User: How can a small helical protein grip a surface built largely from strands, where nonpolar side chains lie among polar and charged ones? The target is a MORN repeat-containing protein from an unclassified Marseillevirus, possibly a single domain of it, and the binder is a 65-residue minibinder.

Target: MECFLEPRECASYEIVSCSELEQRPKKKHVVVETPKTMTAGSGKGSKYTEKVERVTEGTYSFRKGTKIRHGPFESVVATKTTTFVWGIFSGRLVKKETEHKTELCGTFVNGKLEGEMSQKSWLTGRAGALYLHSTILSSYKRGVLDGPWKLTDTNGDLQNSVVYADGKRIKIFL

Starting binder: MTIDELIYAVEDMQGELSELLGKGLSNEDSPDGEEIVFLLQRAFMIIQRMFVILKKEREKRRRRR

Backbone model:
Amino acid sequence: MECFLEPRECASYEIVSCSELEQRPKKKHVVVETPKTMTAGSGKGSKYTEKVERVTEGTYSFRKGTKIRHGPFESVVATKTTTFVWGIFSGRLVKKETEHKTELCGTFVNGKLEGEMSQKSWLTGRAGALYLHSTILSSYKRGVLDGPWKLTDTNGDLQNSVVYADGKRIKIFL
Amino acid sequence: MTIDELIYAVEDMQGELSELLGKGLSNEDSPDGEEIVFLLQRAFMIIQRMFVILKKEREKRRRRR
Repeated sequence: MECFLEPRECASYEIVSCSELEQRPKKKHVVVETPKTMTAGSGKGSKYTEKVERVTEGTYSFRKGTKIRHGPFESVVATKTTTFVWGIFSGRLVKKETEHKTELCGTFVNGKLEGEMSQKSWLTGRAGALYLHSTILSSYKRGVLDGPWKLTDTNGDLQNSVVYADGKRIKIFL
Repeated sequence: MTIDELIYAVEDMQGELSELLGKGLSNEDSPDGEEIVFLLQRAFMIIQRMFVILKKEREKRRRRR
């Protein structure tokens, strides 16, 4: 799941050397539990708790000794939702778990996105395991979309392809 | 609104969300900024799923013609 860009893909920014960068991990875990009561159907009045768990993990590069993001980064946000639905056949609440995950890989130059960024979206499939739903490859210059933007599906087939200039779509062949 | 118009609107939104995500990631210094980035990623997920549904519907309608 790691998606680090090659060092040469950072050539568009003025970094003196990689030794002037500091990599810092980031991890955040948030759990939200919400009491709920079914409002309709044969299960009306049944109480349950919906749990949303969000885990953010990443590694960000900074100019050494500063808070300025500079160099490669990666980030993964995984969200697991545990809720309940009324089971038509069982006549009671049935637990439903879903998970989705977003993976980002890219590069900052002086606090702004520069060059190619990848975004992968993973969803819970029919068998309950995560599968790659889509991939976006986007291009940034000084934090603004500039260059190719492409969307591929689970099979890697191209679903959309656009070219941006200074944050605006330019004419494309469709 | 036609299905082609809906697909065009969703494609436009994909670009807009990408732009907003880039800005959010560039300014993710505060707790509010972190939450905005998360909400944008969540919106992105919904839009990607909507796109798949719309393209399937367009394909189905094209086959009936």

Reply: It has to cover nonpolar groups while finding partners for the polar ones it shields from water. The starting design, our first baseline, presents two helices and their connecting loop. All structures and binding outcomes here are computed predictions, not experimental measurements.

User: What does changing the binder by Gln14→Leu + Ser26→Asn + Gln41→Leu + Ala43→Gly do?

Reply: This mutant is expected to enhance affinity and becomes the baseline. In helix 1, Leu14 still rests on target Trp149 but gives up glutamine's hydrogen bond to target Asn160, while Asn26, like serine, only grazes a target loop. In helix 2, Leu41 keeps target Thr102 and adds target Val77, which plausibly suits a nonpolar side chain. Position 43 has no lasting contact either way. All four changes carry forward, with none individually credited.

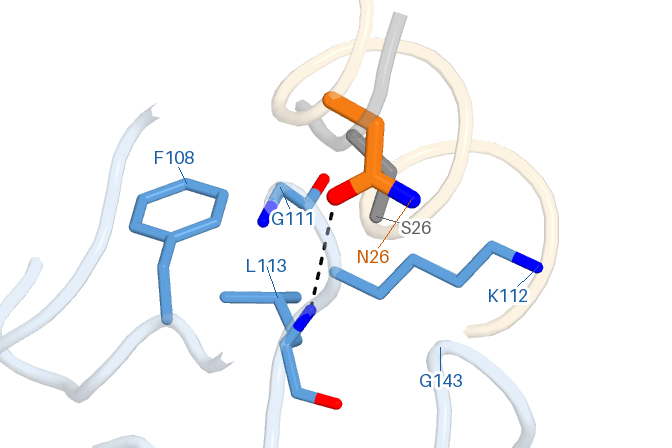
Ser26→Asn, with the old side chain gray, the new one orange, and target Phe108, Gly111, Lys112, Leu113 and Gly143 blue. Here and below, any dashes link polar atoms that lie close in one sampled model; the text counts only contacts that most of the models share.

User: What about Gly22→Leu + Asp29→Met + Glu34→Asp + Gln48→His?

Reply: It is expected to reduce affinity greatly. In the baseline, loop residue Asp29 forms salt bridges with target Lys26 and Arg69, and Gln48 in helix 2 hydrogen-bonds to target Ser121 and Ser134. Disturbing those pairings may matter, but the mutant cannot be placed reliably, so its contacts are unknown.

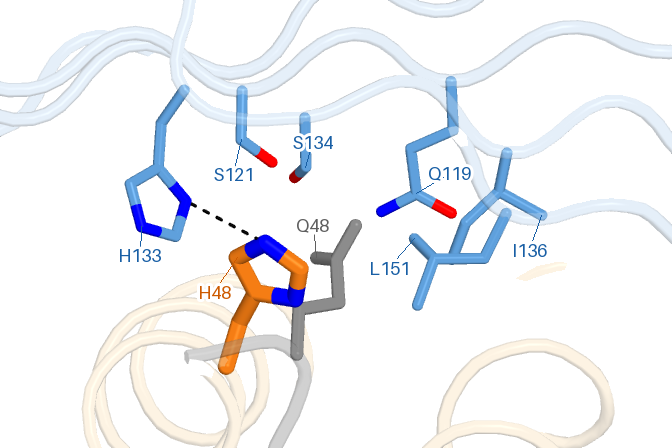
Gln48→His, with target Ser121, His133, Ser134 and Ile136.

User: And Asp29→Glu + Leu41→Asp + Phe44→Leu + Met45→Ile?

Reply: These changes are expected to reduce affinity. Glu29 loses aspartate's salt bridges. Along helix 2, Asp41 trades nonpolar packing for a hydrogen bond to target Thr102, Leu44 loses target Ile136 and only brushes target Gln119, and Ile45 retains target Leu123 but not target His100 or Ser121. Thinner packing across this face is a likely cause.

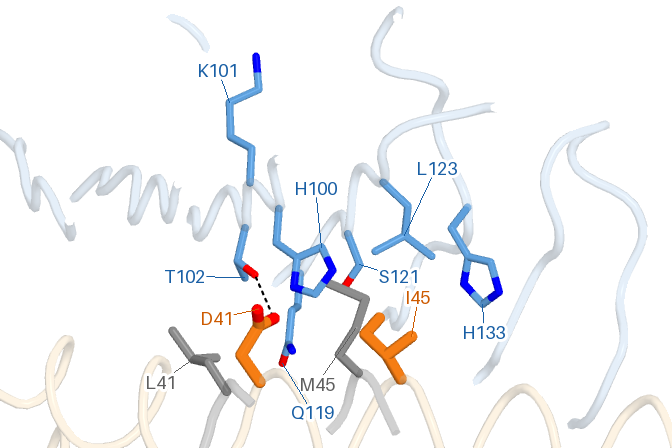
Met45→Ile + Leu41→Asp, with target His100, Thr102, Ser121 and Leu123.

User: How does Ser18→Val + Asn26→Ser + Glu34→Gln + Leu41→Arg fare?

Reply: A large reduction in affinity is expected, and no dependable binding arrangement emerges. Valine lacks the hydroxyl that Ser18 in helix 1 offers target Trp149, glutamine lacks the charge that Glu34 in helix 2 offers target Lys28, and arginine brings charge to where Leu41 meets target Val77. Any of these could contribute.

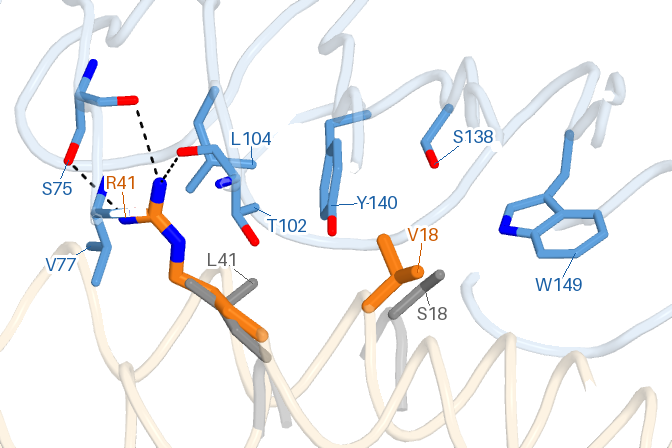
Leu41→Arg + Ser18→Val, with target Val77, Thr102, Tyr140 and Trp149.

User: What happens with Ser18→Phe + Arg49→Asn?

Reply: The pair is expected to reduce affinity sharply. Phe18 touches many target residues, including Met117, Ile136 and Trp149, but serine's hydrogen bonds disappear, and binder Leu14 comes off target Trp149. In helix 2, Asn49 hydrogen-bonds to target His133 instead of packing against it and target Leu123. The added bulk may not repay what is lost.

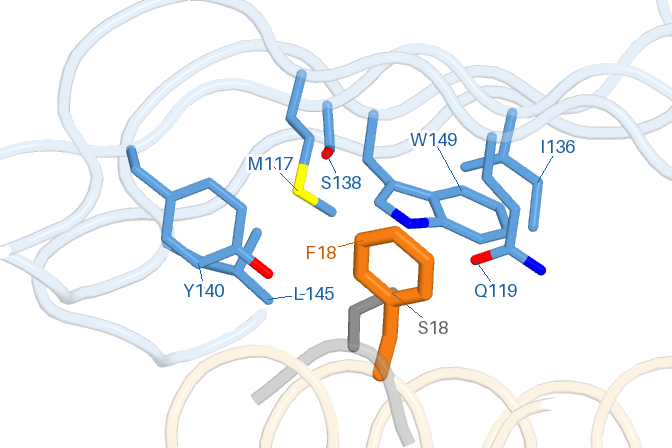
Ser18→Phe, with target Met117, Ile136, Tyr140 and Trp149.

User: And Leu14→Glu + Asp29→Leu + Glu34→Asp + Val52→Tyr?

Reply: This mutant is expected to reduce affinity greatly, and it docks differently. Glu14 leaves target Trp149 for target Tyr164 and Arg169, Leu29 loses the loop's salt bridges at that position, and Asp34 pairs with target Lys26 instead of Lys28. Position 52 in helix 2 remains peripheral. Putting charge at a nonpolar contact while removing it from a charged one may unsettle the fit.

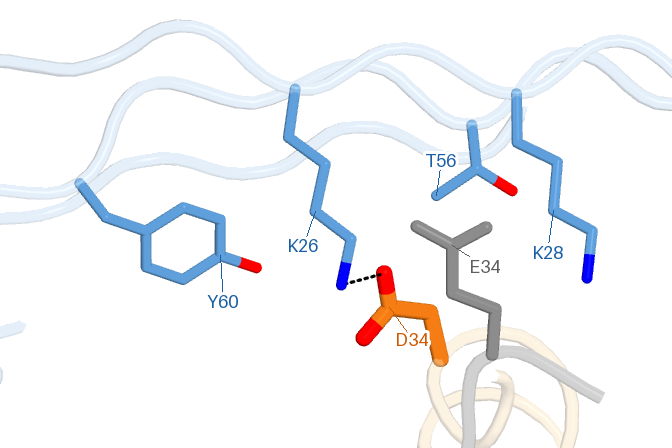
Glu34→Asp, with target Lys26, Lys28, Thr56 and Tyr60.

User: What of Glu19→Tyr + Asp29→Leu + Glu34→Gln + Arg49→Met?

Reply: Much reduced affinity is expected. The binder shifts, Tyr19 in helix 1 loses glutamate's hydrogen bond to the backbone of target Leu145, and Met49 moves onto target Leu151 and Asp153. Leu29 and Gln34 hold no lasting contacts, which suggests a cost to neutralizing both acids facing target Lys26, Lys28 and Arg69.

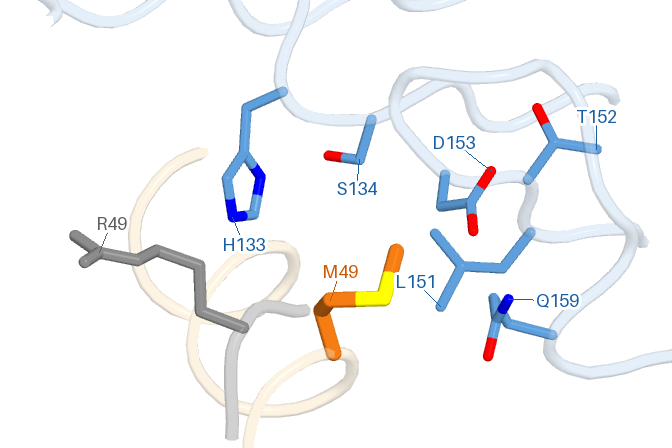
Arg49→Met, with the old binder overlaid on the new pose, beside target His133, Leu151 and Asp153.

User: How about Glu11→Tyr + Glu19→Gly?

Reply: The pair is expected to enhance affinity, and both changes join the baseline. In helix 1, Glu11 has a hydrogen bond to target Asn160 and a salt bridge to target Arg169. Tyr11 instead lies against target Leu151, Gln159 and Asn160, hydrogen-bonding to the backbone of that glutamine. Gly19 largely lets go of target Leu145, while binder Leu14 gains target Leu151 and binder Leu25 gains target Leu113. A ring with a polar tip may suit this mixed patch, though neither change is tested alone.

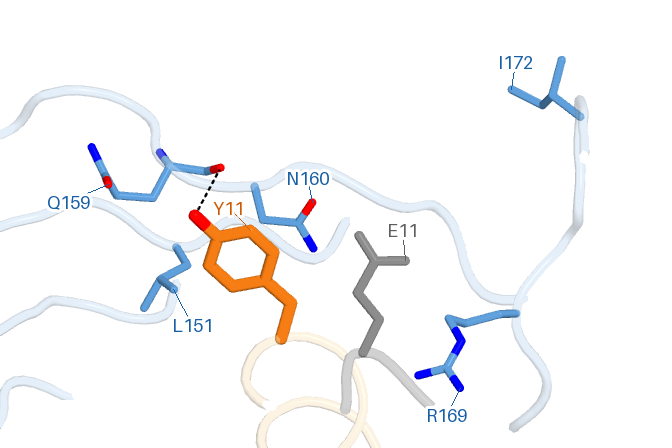
Glu11→Tyr, with target Leu151, Gln159, Asn160 and Arg169.

User: What does Leu14→Met + Gly15→Pro + Leu21→Ala + Arg49→Pro do?

Reply: It is expected to reduce affinity greatly. The binder shifts and Met14 only skims target Trp149. Pro15 gains packing there, but Ala21 loses leucine's faint contacts and Pro49 loses target Glu99 and Leu123. Proline cannot donate a backbone hydrogen bond, so one in each helix may distort the scaffold.

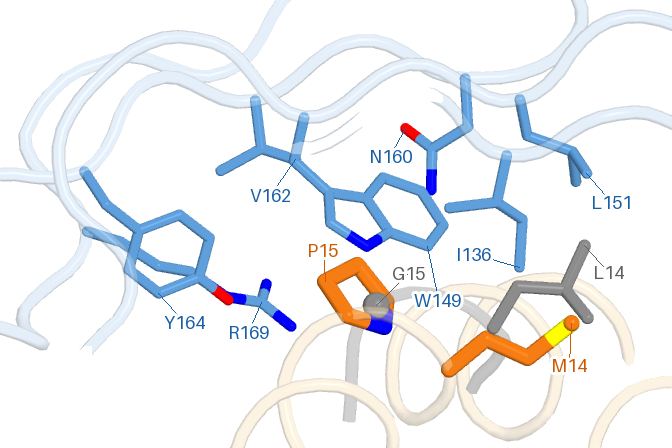
Gly15→Pro + Leu14→Met, with target Trp149, Leu151, Val162 and Tyr164.

User: And Tyr11→Met + Ser18→Thr + Glu34→Asp + Phe51→Leu?

Reply: Affinity is expected to stay about the same, so the baseline stands. Met11 covers the same target residues as tyrosine without the hydrogen bond, Thr18 preserves serine's hydrogen bonds, and Asp34 still pairs with target Lys26 and Lys28. Position 51 in helix 2 is marginal either way. Similar chemistry appears sufficient here.

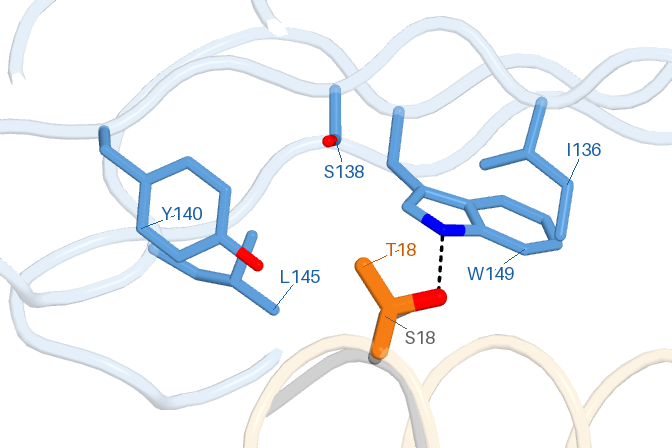
Ser18→Thr, with target Tyr140, Leu145 and Trp149.

User: What about Leu14→Phe + Leu25→Trp + Asn26→Gln + Arg49→Gln?

Reply: These are expected to reduce affinity steeply. Near the end of helix 1, Trp25 leaves leucine's patch of target Leu104, Leu113 and Met117 for target Tyr60, Arg69 and Phe108. Gln26 loses the hydrogen bonds that Asn26 makes in this baseline to the target backbone at Leu113 and Gly143. Phe14 loses target Leu151, and Gln49 disengages. The binder shifts, perhaps pushed by the larger helix 1 side chains.

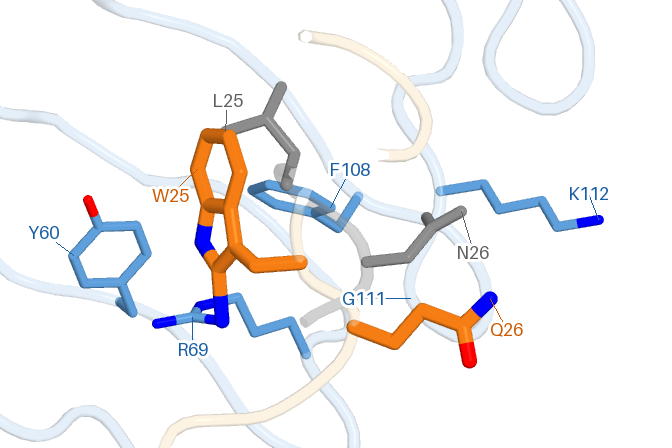
Leu25→Trp + Asn26→Gln, with the old binder overlaid on the new pose, beside target Tyr60, Arg69, Phe108 and Gly111.

User: And Val52→Asp + Lys60→Arg?

Reply: Little difference in affinity is expected, and neither change is kept. Asp52 turns a glancing contact with target His133 into a hydrogen bond, but binder Gln48 loses its own bond to that residue, possibly offsetting the gain. Position 60, late in helix 2, stays off the target.

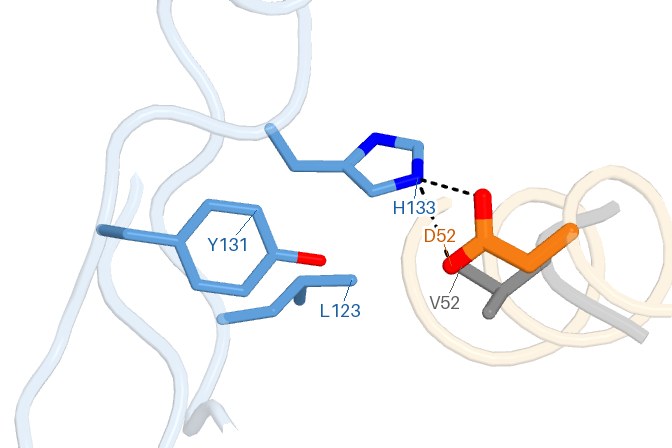
Val52→Asp, with target Leu123, Tyr131 and His133.

User: How does Asp12→Leu + Leu14→Met + Leu41→Ala + Lys55→Arg fare?

Reply: It is expected to reduce affinity greatly. Leu12 in helix 1 still touches target Arg169 but loses the salt bridge and hydrogen bond, and Ala41 keeps target Val77 without reaching target Thr102. Met14 and Arg55 retain their predecessors' partners, making positions 12 and 41 the likelier causes.

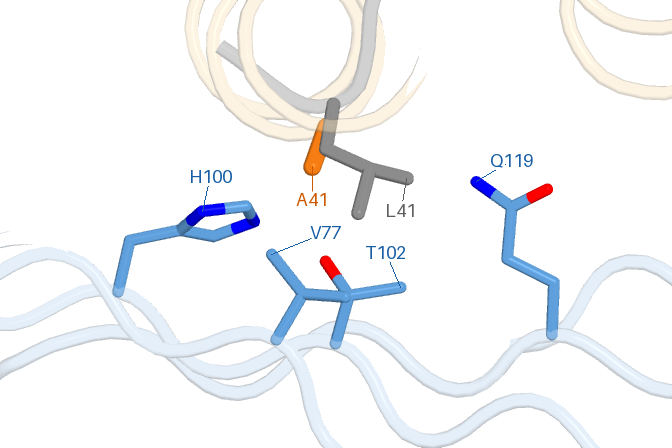
Leu41→Ala, with target Val77, His100, Thr102 and Gln119.

User: What happens with Leu14→Met + Leu21→Asn + Gly22→Trp + Glu28→Met?

Reply: Strongly reduced affinity is expected, with no trustworthy placement from which to read new contacts. Methionine cannot reproduce loop residue Glu28's salt bridge to target Lys26. Tryptophan may also crowd the spot where Gly22 in helix 1 passes target Leu113 and Tyr140.

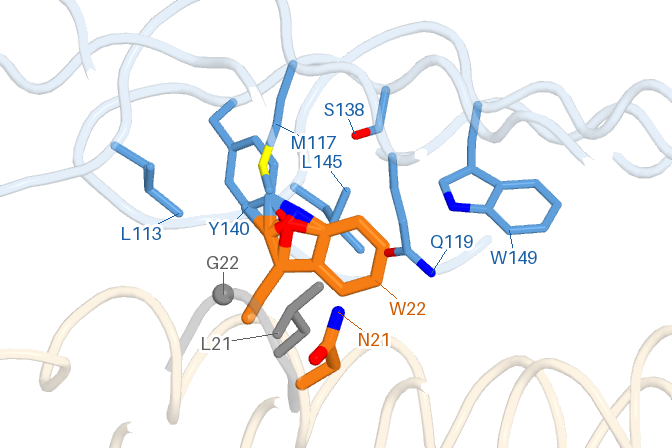
Gly22→Trp + Leu21→Asn, with target Leu113, Met117, Gln119 and Tyr140.

User: And Asn27→His + Arg49→His?

Reply: This is expected to leave affinity essentially unchanged, and the baseline stays. Position 27, ending helix 1, only brushes target Arg69 either way. His49 keeps target Leu123 but drops the hydrogen bond to the backbone of target Glu99, suggesting that bond is dispensable.

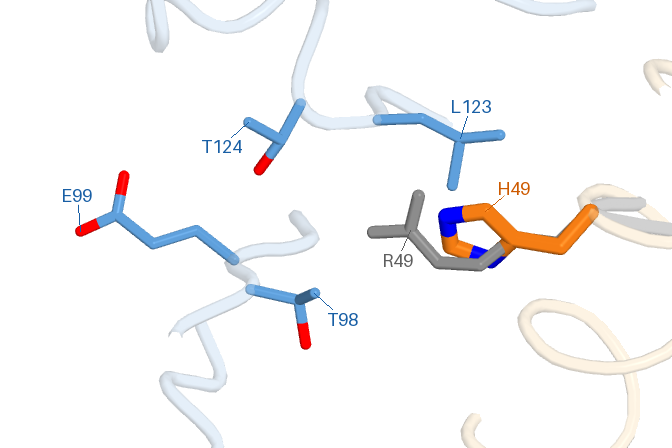
Arg49→His, with target Thr98, Glu99, Leu123 and Thr124.

User: What of Gly15→Trp + Gly22→Tyr + Phe38→Val + Phe51→Ile?

Reply: The mutant is expected to reduce affinity greatly. Where the helix 1 glycines hardly touch, Trp15 spreads over target Trp149, Val162 and Arg169, and Tyr22 meets target Tyr140. In helix 2, Val38 keeps target Arg54 and Ile51 makes no lasting contact. Binder Tyr11 loses target Gln159, so the rings may displace existing interactions, but the contacts do not fully explain so large a drop.

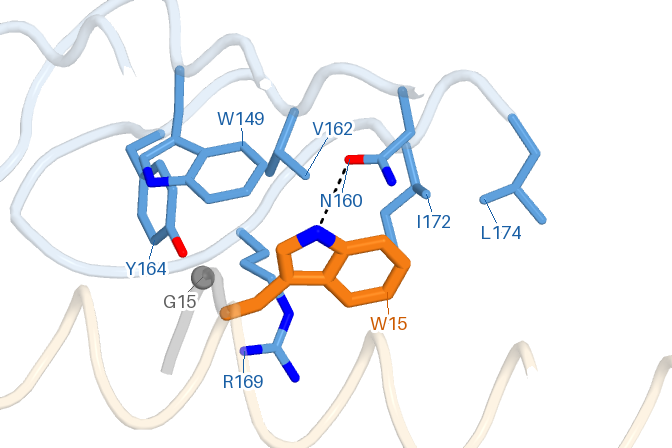
Gly15→Trp, with target Trp149, Asn160, Val162, Tyr164 and Arg169.

User: How about Gly22→Ala + Glu28→Asp + Glu35→Lys + Lys55→Ile?

Reply: It is expected to reduce affinity. Ala22 gains packing and Asp28 adds a salt bridge to target Arg69. In helix 2, however, Lys35 loses glutamate's salt bridge to target Arg54, and Ile55 swaps a hydrogen bond to target Gln159 for contact with target Leu174. The binder shifts, taking Tyr11 off target Leu151 and Gln159. Reversing the charge beside an arginine plausibly contributes.

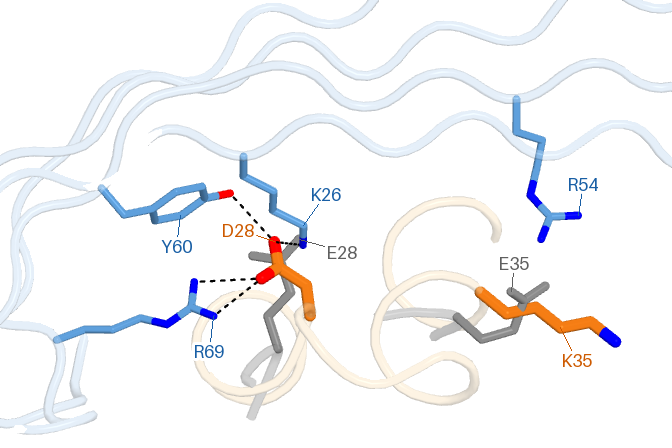
Glu28→Asp + Glu35→Lys, with target Lys26, Arg54, Tyr60 and Arg69.

User: Which design is best overall?

Reply: The one carrying Glu11→Tyr + Gln14→Leu + Glu19→Gly + Ser26→Asn + Gln41→Leu + Ala43→Gly. Together these are expected to enhance affinity greatly over the start, and the interface is predicted with confidence.

Final binder: MTIDELIYAVYDMLGELSGLLGKGLNNEDSPDGEEIVFLLLRGFMIIQRMFVILKKEREKRRRRR

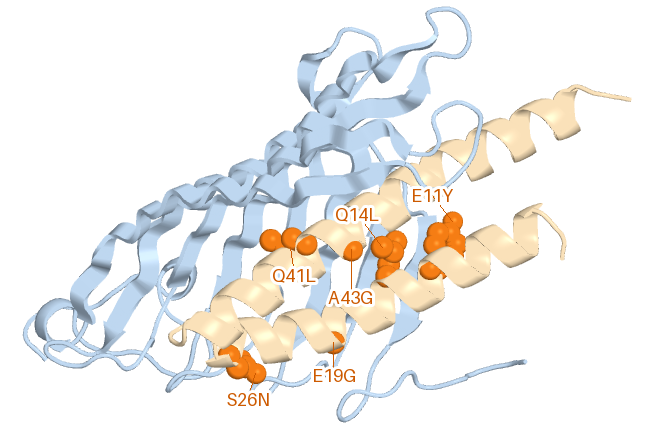
The whole final complex, with the target pale blue, the binder pale orange, and side chains that differ from the start as orange spheres.

User: What does this target want from a binder?

Reply: The predictions favor moderate nonpolar packing supported by acidic residues, although grouped changes leave each position's role an inference. On helix 1, they favor tyrosine or methionine at 11 against target Leu151 and Gln159, leucine at 14 against target Trp149, and a small hydroxyl side chain at 18. Leu25 covers target Leu104, Leu113 and Met117, while Asn26 bonds to the target backbone.

On helix 2, they favor Leu41, Phe44 and Met45 lying across the strands, with Gln48 bonding to target Ser121 and Ser134, and arginine or histidine at 49 against target Leu123. Acids at binder positions 12, 28, 34 and 35 complement target Arg169, Lys26, Lys28 and Arg54, respectively.

The predictions disfavor mutants with bulky residues at 15, 18 or 22, tryptophan at 25, charged or very small side chains at 41, prolines within the helices, or those acids neutralized or reversed. Extra contacts appear to help only when the rest of the interface stays seated.